# Side-chain changes in a minibinder against a bacterial PIN domain

The target is a bacterial PIN domain-containing protein.

Target sequence: MKNPENQIYVSVITYWEISLKYSIQKLELRGISPDELLGKAKEVGIEILELGEGDAVSFHSLPKLKHKDPFDRLIIWQAIRQELTLISKDKELKEYAKHGLTMLW

Starting binder: QSFLNSAFDEDGKYIIPLLLKKGNLSEKESKERLKKAVKYFEKTYPKYKNAFHKSLFLARALMSEKEKNKKVEFKTKKGIKILDFDYEEIFNQ

Modelled complex:
Amino acid sequence: MKNPENQIYVSVITYWEISLKYSIQKLELRGISPDELLGKAKEVGIEILELGEGDAVSFHSLPKLKHKDPFDRLIIWQAIRQELTLISKDKELKEYAKHGLTMLW
Amino acid sequence: QSFLNSAFDEDGKYIIPLLLKKGNLSEKESKERLKKAVKYFEKTYPKYKNAFHKSLFLARALMSEKEKNKKVEFKTKKGIKILDFDYEEIFNQ
């Protein structure tokens, strides 16, 4: 099997947040459950990015900048540590570039 | 506001956070694919308000060509929807 042109991941933290917000009725998925959403992501070839103990424990090293959402900051840290590129048009995240975040849009 | 809330509250502007591991495609080529895919998606689905569907579409645009044209079925409250991906229409427009 040839290597893909790119590999795409979604963090387990994102799926956890989806499940949490769905369960407390803070996120509308319009007729699909979080379980089905995960299944569809896998069907198209999206892989899960697990959270390893090393990344979880070292999170304290990521400076607290203007962006304060803890789930986002953990995902950003995963991207930095695993040398993954975050697909986002959010220009406020450019401040993380000096800490190793690579972005694409 | 979190990535996730932004994606679902402002459908069409944002996506769920996708993380790319570079493969055979250069960063410049990946950026070009992303731009073409966003334009195509917004033109083809101008009233589509599901950030998850947009996120899957853009992920496919960045991944292997062998996934092109593969249909993906979604269950919704109104039945089954199919997410089509036509590589030639998206990238050779």

All structures and binding effects here were computed, and none is an experimental finding.

## Trial 1: E27→K, A59→V

In the starting binder, the first reference, helical E27 grazed target L104, and helical A59 rested against target I8 and I46. With both changes made, the binder was predicted to bind worse. K27 reached L104 and V59 kept alanine's partners, but binder L34 and L56 lost contact with target L104 and V44, respectively. Branched valine may have crowded a snug site.

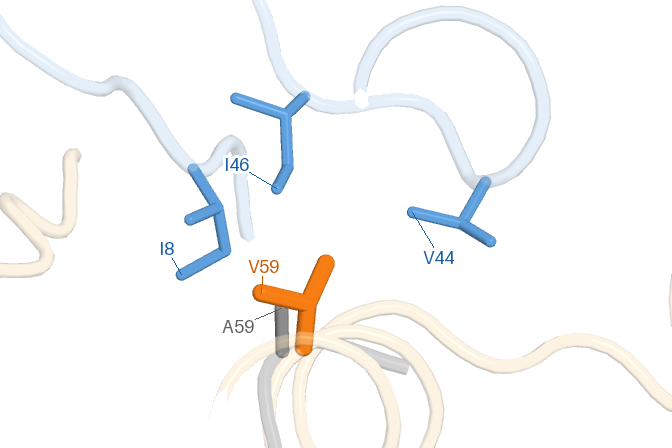
A59→V beside target I8, V44 and I46, with the old side chain gray, the new one orange and target residues blue. Each close-up shows one of several predicted models, with close polar atoms joined by dashes; a bond that most other predictions lack is treated as absent in the text.

## Trial 2: N5→D, S30→N, K70→I, K78→E

Helical N5 and S30 hydrogen-bonded to target K21 and N6, respectively. Strand residue K70 brushed target E43, and loop residue K78 had no stable partner. The set seemed to enhance predicted affinity and became the reference. D5 formed a salt bridge with target K21, despite nearby target E17, and E78 formed one with target R30. N30 kept its hydrogen bond, while I70 stayed peripheral. The charge pairs plausibly helped, though neither was tested alone.

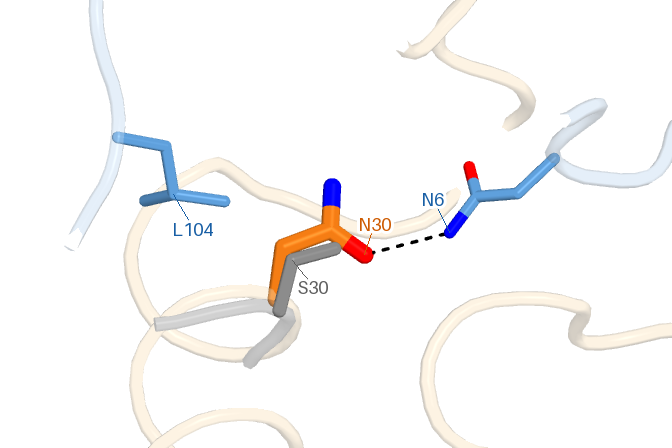
S30→N near target N6 and L104.

## Trial 3: S2→N, P17→N, L19→F, M63→S

S2 hydrogen-bonded to target E17 and K21, and loop residue P17 touched target T14 and I75. L19, in the first strand, lay against target Y9, I75, L84 and L86, while helical M63 covered target I8 and V44 through I46. The computed verdict was unfavorable. F19 gained neighbors, but N2 lost the hydrogen bonds, N17 shifted to target L86, and S63 made only glancing contact. These losses probably outweighed any gain from the ring.

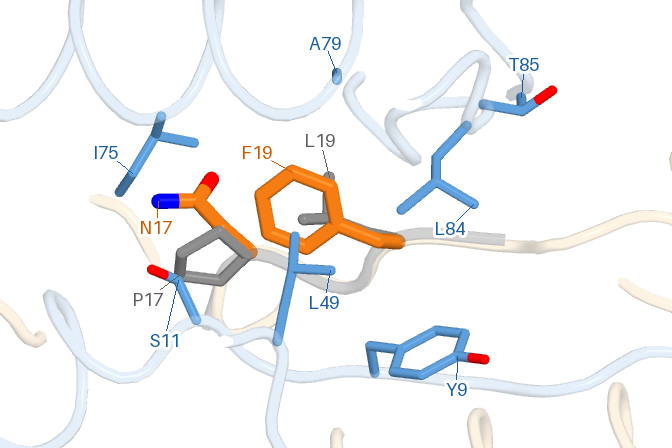
L19→F and P17→N among target Y9, I75, A79 and L84.

## Trial 4: V72→I, I82→T

Of these strand residues, V72 leaned on target K40 and E43, and I82 had no lasting target contact. The swaps left an about equally good predicted binder and were not kept. I72 moved onto target V44, apparently an even trade, and T82 remained uninvolved.

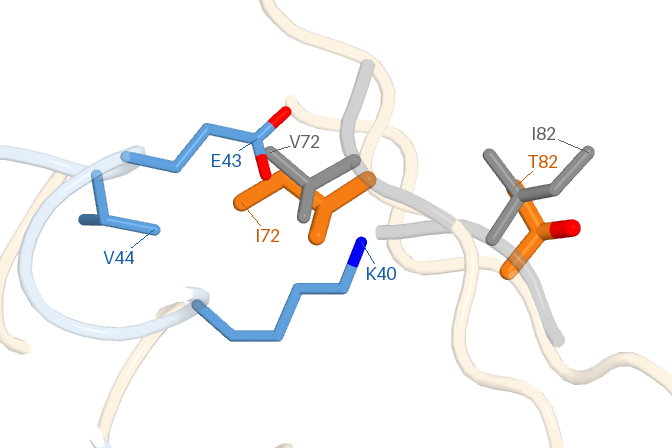
V72→I and I82→T, with target K40, E43 and V44.

## Trial 5: L20→I, N24→K, L56→I, M63→N

Strand residue L20 touched target N6, I8, T85 and I87, and loop residue N24 met target P4. Helical L56 covered target K40, A41 and V44, beside M63's patch. These changes reduced predicted binding. K24 still met P4, but I20 lost N6, I56 kept only V44, and N63 scarcely reached the target. As in trial 3, a short polar residue at 63 may have left hydrophobic surface uncovered.

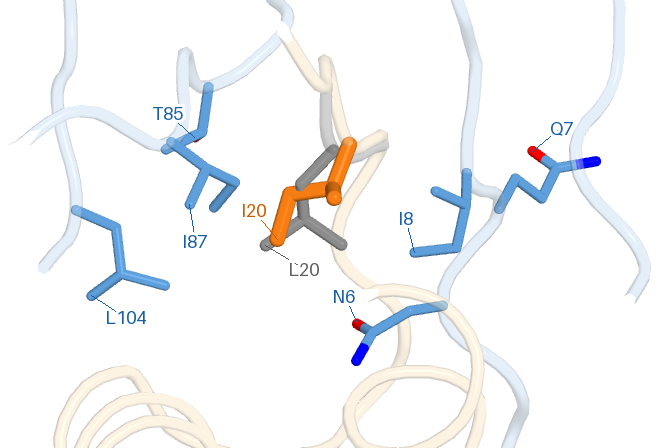
L20→I beside target N6, I8, T85 and I87.

## Trial 6: F3→D, L34→F

F3, in the first helix, nestled among target H67, D72, I76 and L93, and helical L34 met target I87, L104 and W105. The predicted effect was unfavorable. F34 kept the same partners, whereas D3 held none, and binder S2 lost its hydrogen bond to target K21. A carboxylate likely suited neither the hydrophobic residues nor acidic D72.

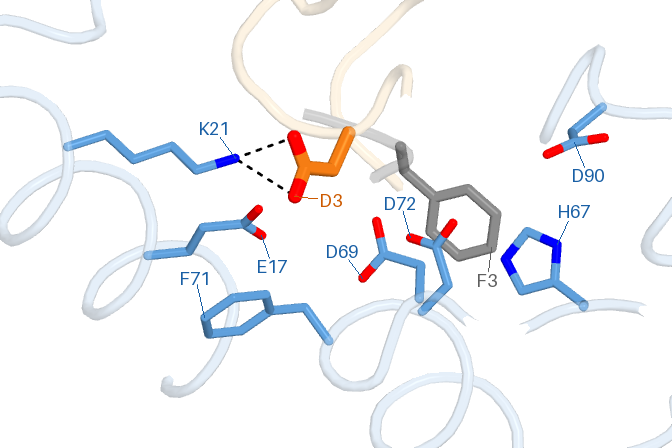
F3→D near target H67, D69 and D72.

## Trial 7: N24→Q, V72→E

N24 sat against target P4, and V72 against target K40 and E43. With these substitutions, the binder was expected to bind worse. Q24 added a backbone hydrogen bond to P4, but E72 only skimmed target V44. Since isoleucine had been tolerated, position 72 may prefer a nonpolar side chain to an acid near target E43.

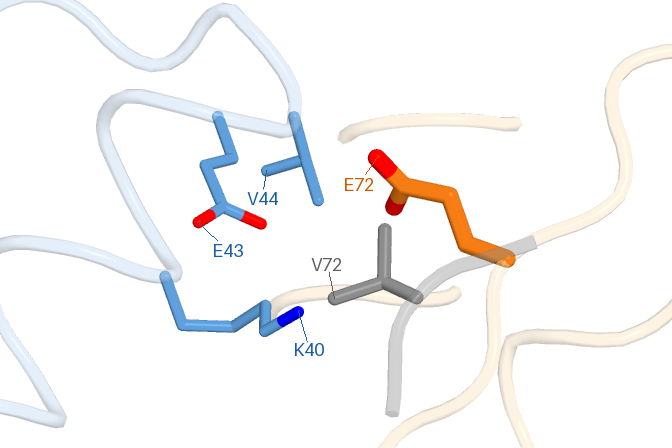
V72→E near target K40, E43 and V44.

## Trial 8: K21→L, E65→Y

Binder K21 paired its backbone with target Q7 and touched target Y9 and L84. Loop residue E65 lay against the like-charged target E5. The pair seemed to diminish predicted affinity sharply. Y65 found no partner, and the binder shifted: L21 now paired with target T85, and binder L19 with target I87. Leucine may have favored a different strand register, though its role was not isolated.

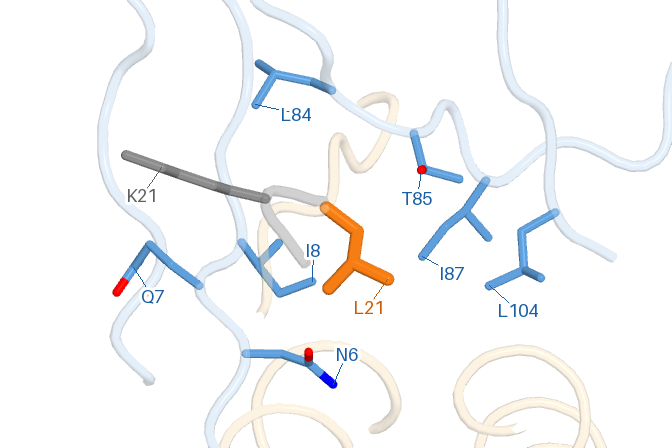
K21→L among target N6, Q7, I8 and T85.

## Trial 9: L18→Y, L19→N

These strand neighbors made backbone hydrogen bonds to target I87 and Y9, respectively. L18 also touched target I8 and I87, and L19 covered target Y9, I75, L84 and L86. The computed verdict was strongly unfavorable. Both backbone pairings survived, and Y18 additionally reached target V10 and I46, but N19 packed against L84 alone. Placing a polar amide in this hydrophobic cluster was probably costly, and tyrosine's bulk may have contributed.

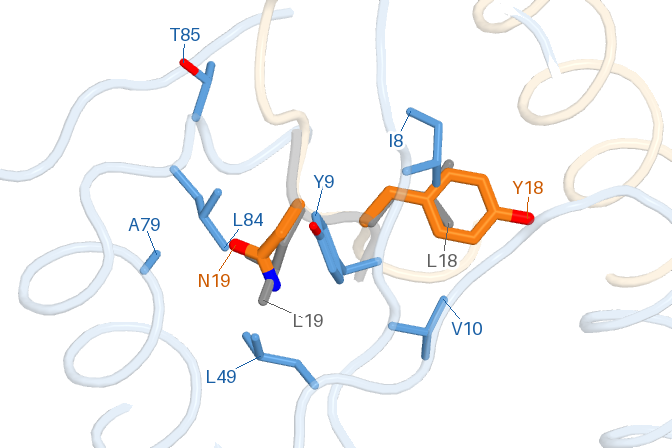
L19→N and L18→Y among target I8, Y9, V10 and L84.

## Trial 10: P17→M, E73→D

P17 touched target T14 and I75, and strand residue E73 hydrogen-bonded through its backbone to target K40. Swapping both left predicted binding about the same, and the reference stood. M17 contacted target D72, I75 and L86, and D73 added a salt bridge to K40. Binder F3 lost target I76, perhaps offsetting these gains.

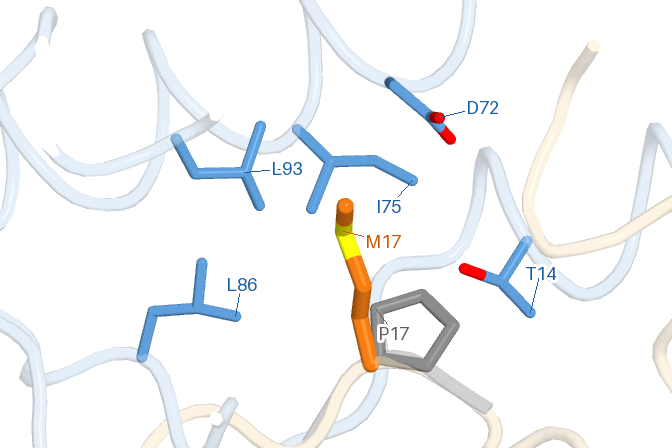
P17→M among target T14, D72, I75 and L86.

## Trial 11: F3→Y, T76→R

F3 occupied the site lined by target H67, D72, I76 and L93, while loop residue T76 grazed target R30. The changes reduced predicted binding. Y3 retained only D72, suggesting that its hydroxyl fitted poorly. R76 had no stable partner, and binder K77 lost its hold on R30, possibly through repulsion between the arginines.

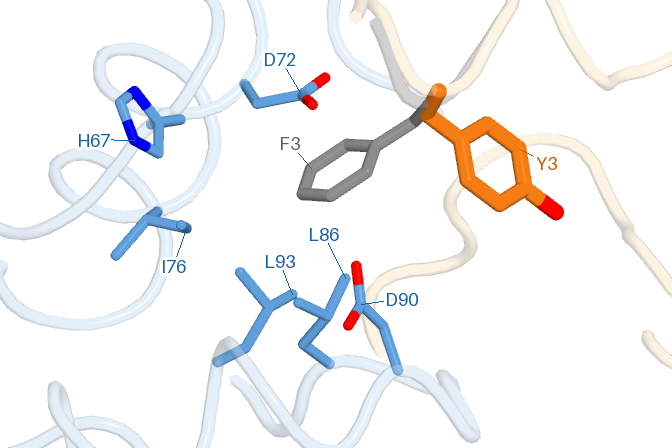
F3→Y near target H67, D72, I76 and L93.

## Trial 12: F3→L, L18→G

F3 sat in that same site, and L18 lay on target I8 and I87. The modelled effect on binding was unfavorable. L3 kept target D72 and L93 and gained D90, but lost H67 and I76. G18 retained only its backbone pairing. Both changes removed hydrophobic bulk, and glycine may also have loosened the strand.

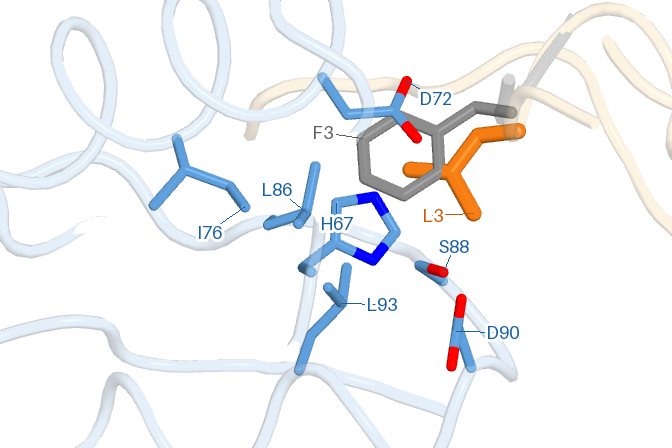
F3→L near target H67, D72, I76, D90 and L93.

## Trial 13: K13→E, R60→H

Loop residue K13 hydrogen-bonded through its backbone to target K89, and helical R60 bonded to the backbone of target V44. With both replaced, the binder was predicted to bind about equally well, so the reference stayed. H60 preserved the bond, apparently standing in for arginine. E13 only brushed K89 and formed no salt bridge.

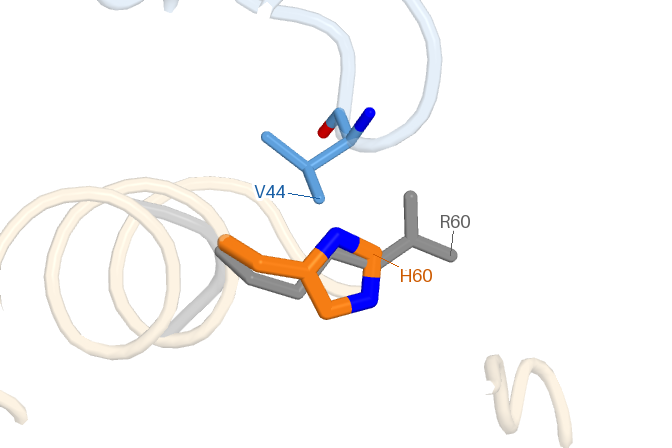
R60→H beside target V44.

## Trial 14: I15→T, L58→P

Loop residue I15 touched target I87, and helical L58 touched target W105. The pair seemed to lower predicted affinity. Neither replacement held a target contact, the binder shifted, and its S2 lost its hydrogen bonds. Proline probably disturbed the helix, while threonine offered less hydrophobic surface.

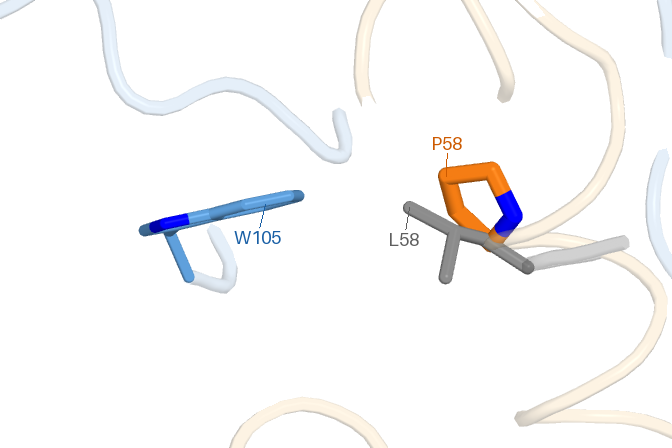
L58→P near target W105.

## Trial 15: F3→W, L20→A, K21→R, K22→D

F3 filled its site by target I76 and L93, L20 and binder K21 paired with target T85 and Q7, and loop residue K22 grazed target N6. The prediction was strongly unfavorable. W3 left the site for target F71, and A20 kept its backbone pairing but none of its packing. R21 lost target Y9, and D22 stayed marginal. An oversized ring and an undersized strand residue could both have contributed.

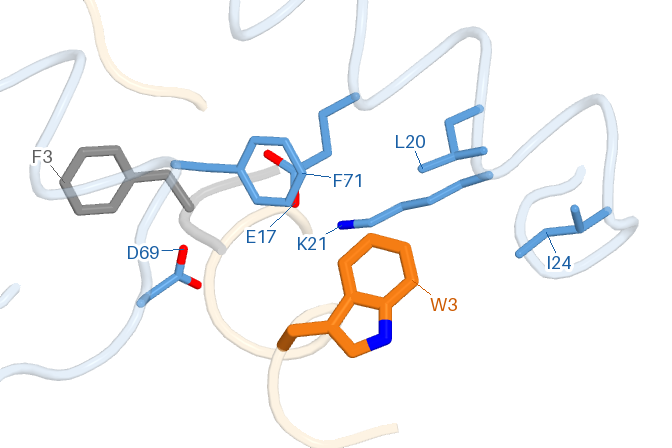
F3→W near target K21, D69 and F71, with the old binder laid onto the new pose.

## Trial 16: S6→K, E65→D

S6, in the first helix, had no steady partner, and E65 pressed against target E5. Swapping both gave a stronger predicted binder, which became the reference. K6 formed a salt bridge with target D90, and the shorter D65 remained near E5 without packing against it. The new charge pair or eased repulsion could explain the gain.

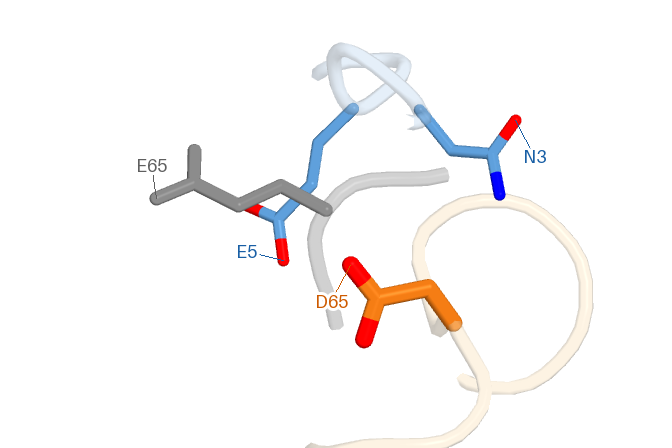
E65→D near target N3 and E5, with the old binder laid onto the new pose.

## Trial 17: I15→F, L20→I

I15 touched target I87 and W105, and L20 touched target N6, I8, T85 and I87. These changes reduced predicted binding, although both new residues kept those partners. The contacts offered little explanation, but binder P17 and L18 lost target T14 and I8, respectively, hinting at a subtly altered fit.

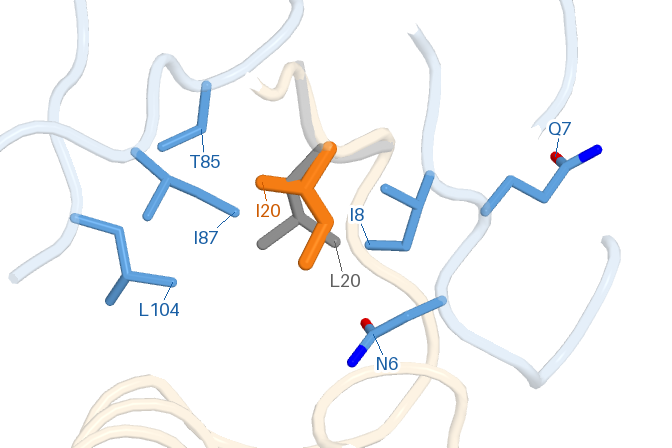
L20→I among target N6, I8, T85 and I87.

## What this target wants from a binder

The best design came from trial 16 and carried N5→D, S6→K, S30→N, E65→D, K70→I and K78→E. It was predicted to bind far better than the start, with a confidently modelled interface.

Final binder: QSFLDKAFDEDGKYIIPLLLKKGNLSEKENKERLKKAVKYFEKTYPKYKNAFHKSLFLARALMSDKEKNIKVEFKTKEGIKILDFDYEEIFNQ

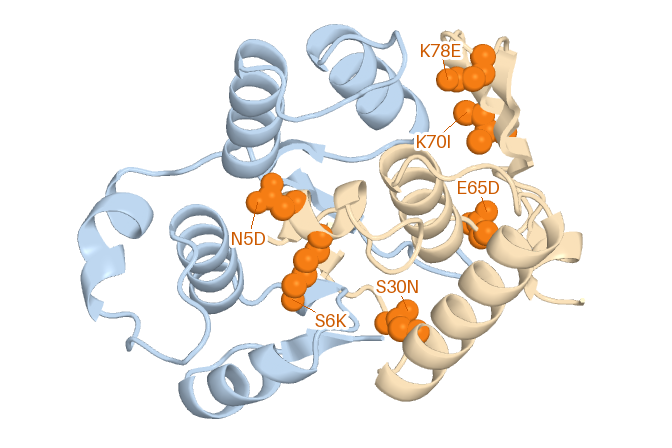
The final complex, with the target pale blue, the binder pale orange and side chains that differ from the start as orange spheres.

Because changes came in groups, preferences at single positions are inferences. The predictions favor a binder strand at 18–21 that pairs with target Q7, Y9, T85 and I87, with leucines at 18–20 and lysine at 21. They favor phenylalanine at 3, against target I76 and L93, since every design with another residue there fared worse.

Around this core, the predictions favor hydrophobic binder residues: I15, L34 and L58 by target W105, and L56, a small A59 and M63 over the surface formed by target I8, V44 and I46. At the edges, they favor complementary charges, with binder D5, K6 and E78 facing target K21, D90 and R30.

They disfavor polar or shortened side chains at the hydrophobic contacts, proline at helical position 58, an acid at 72, and changes that shift the strand register.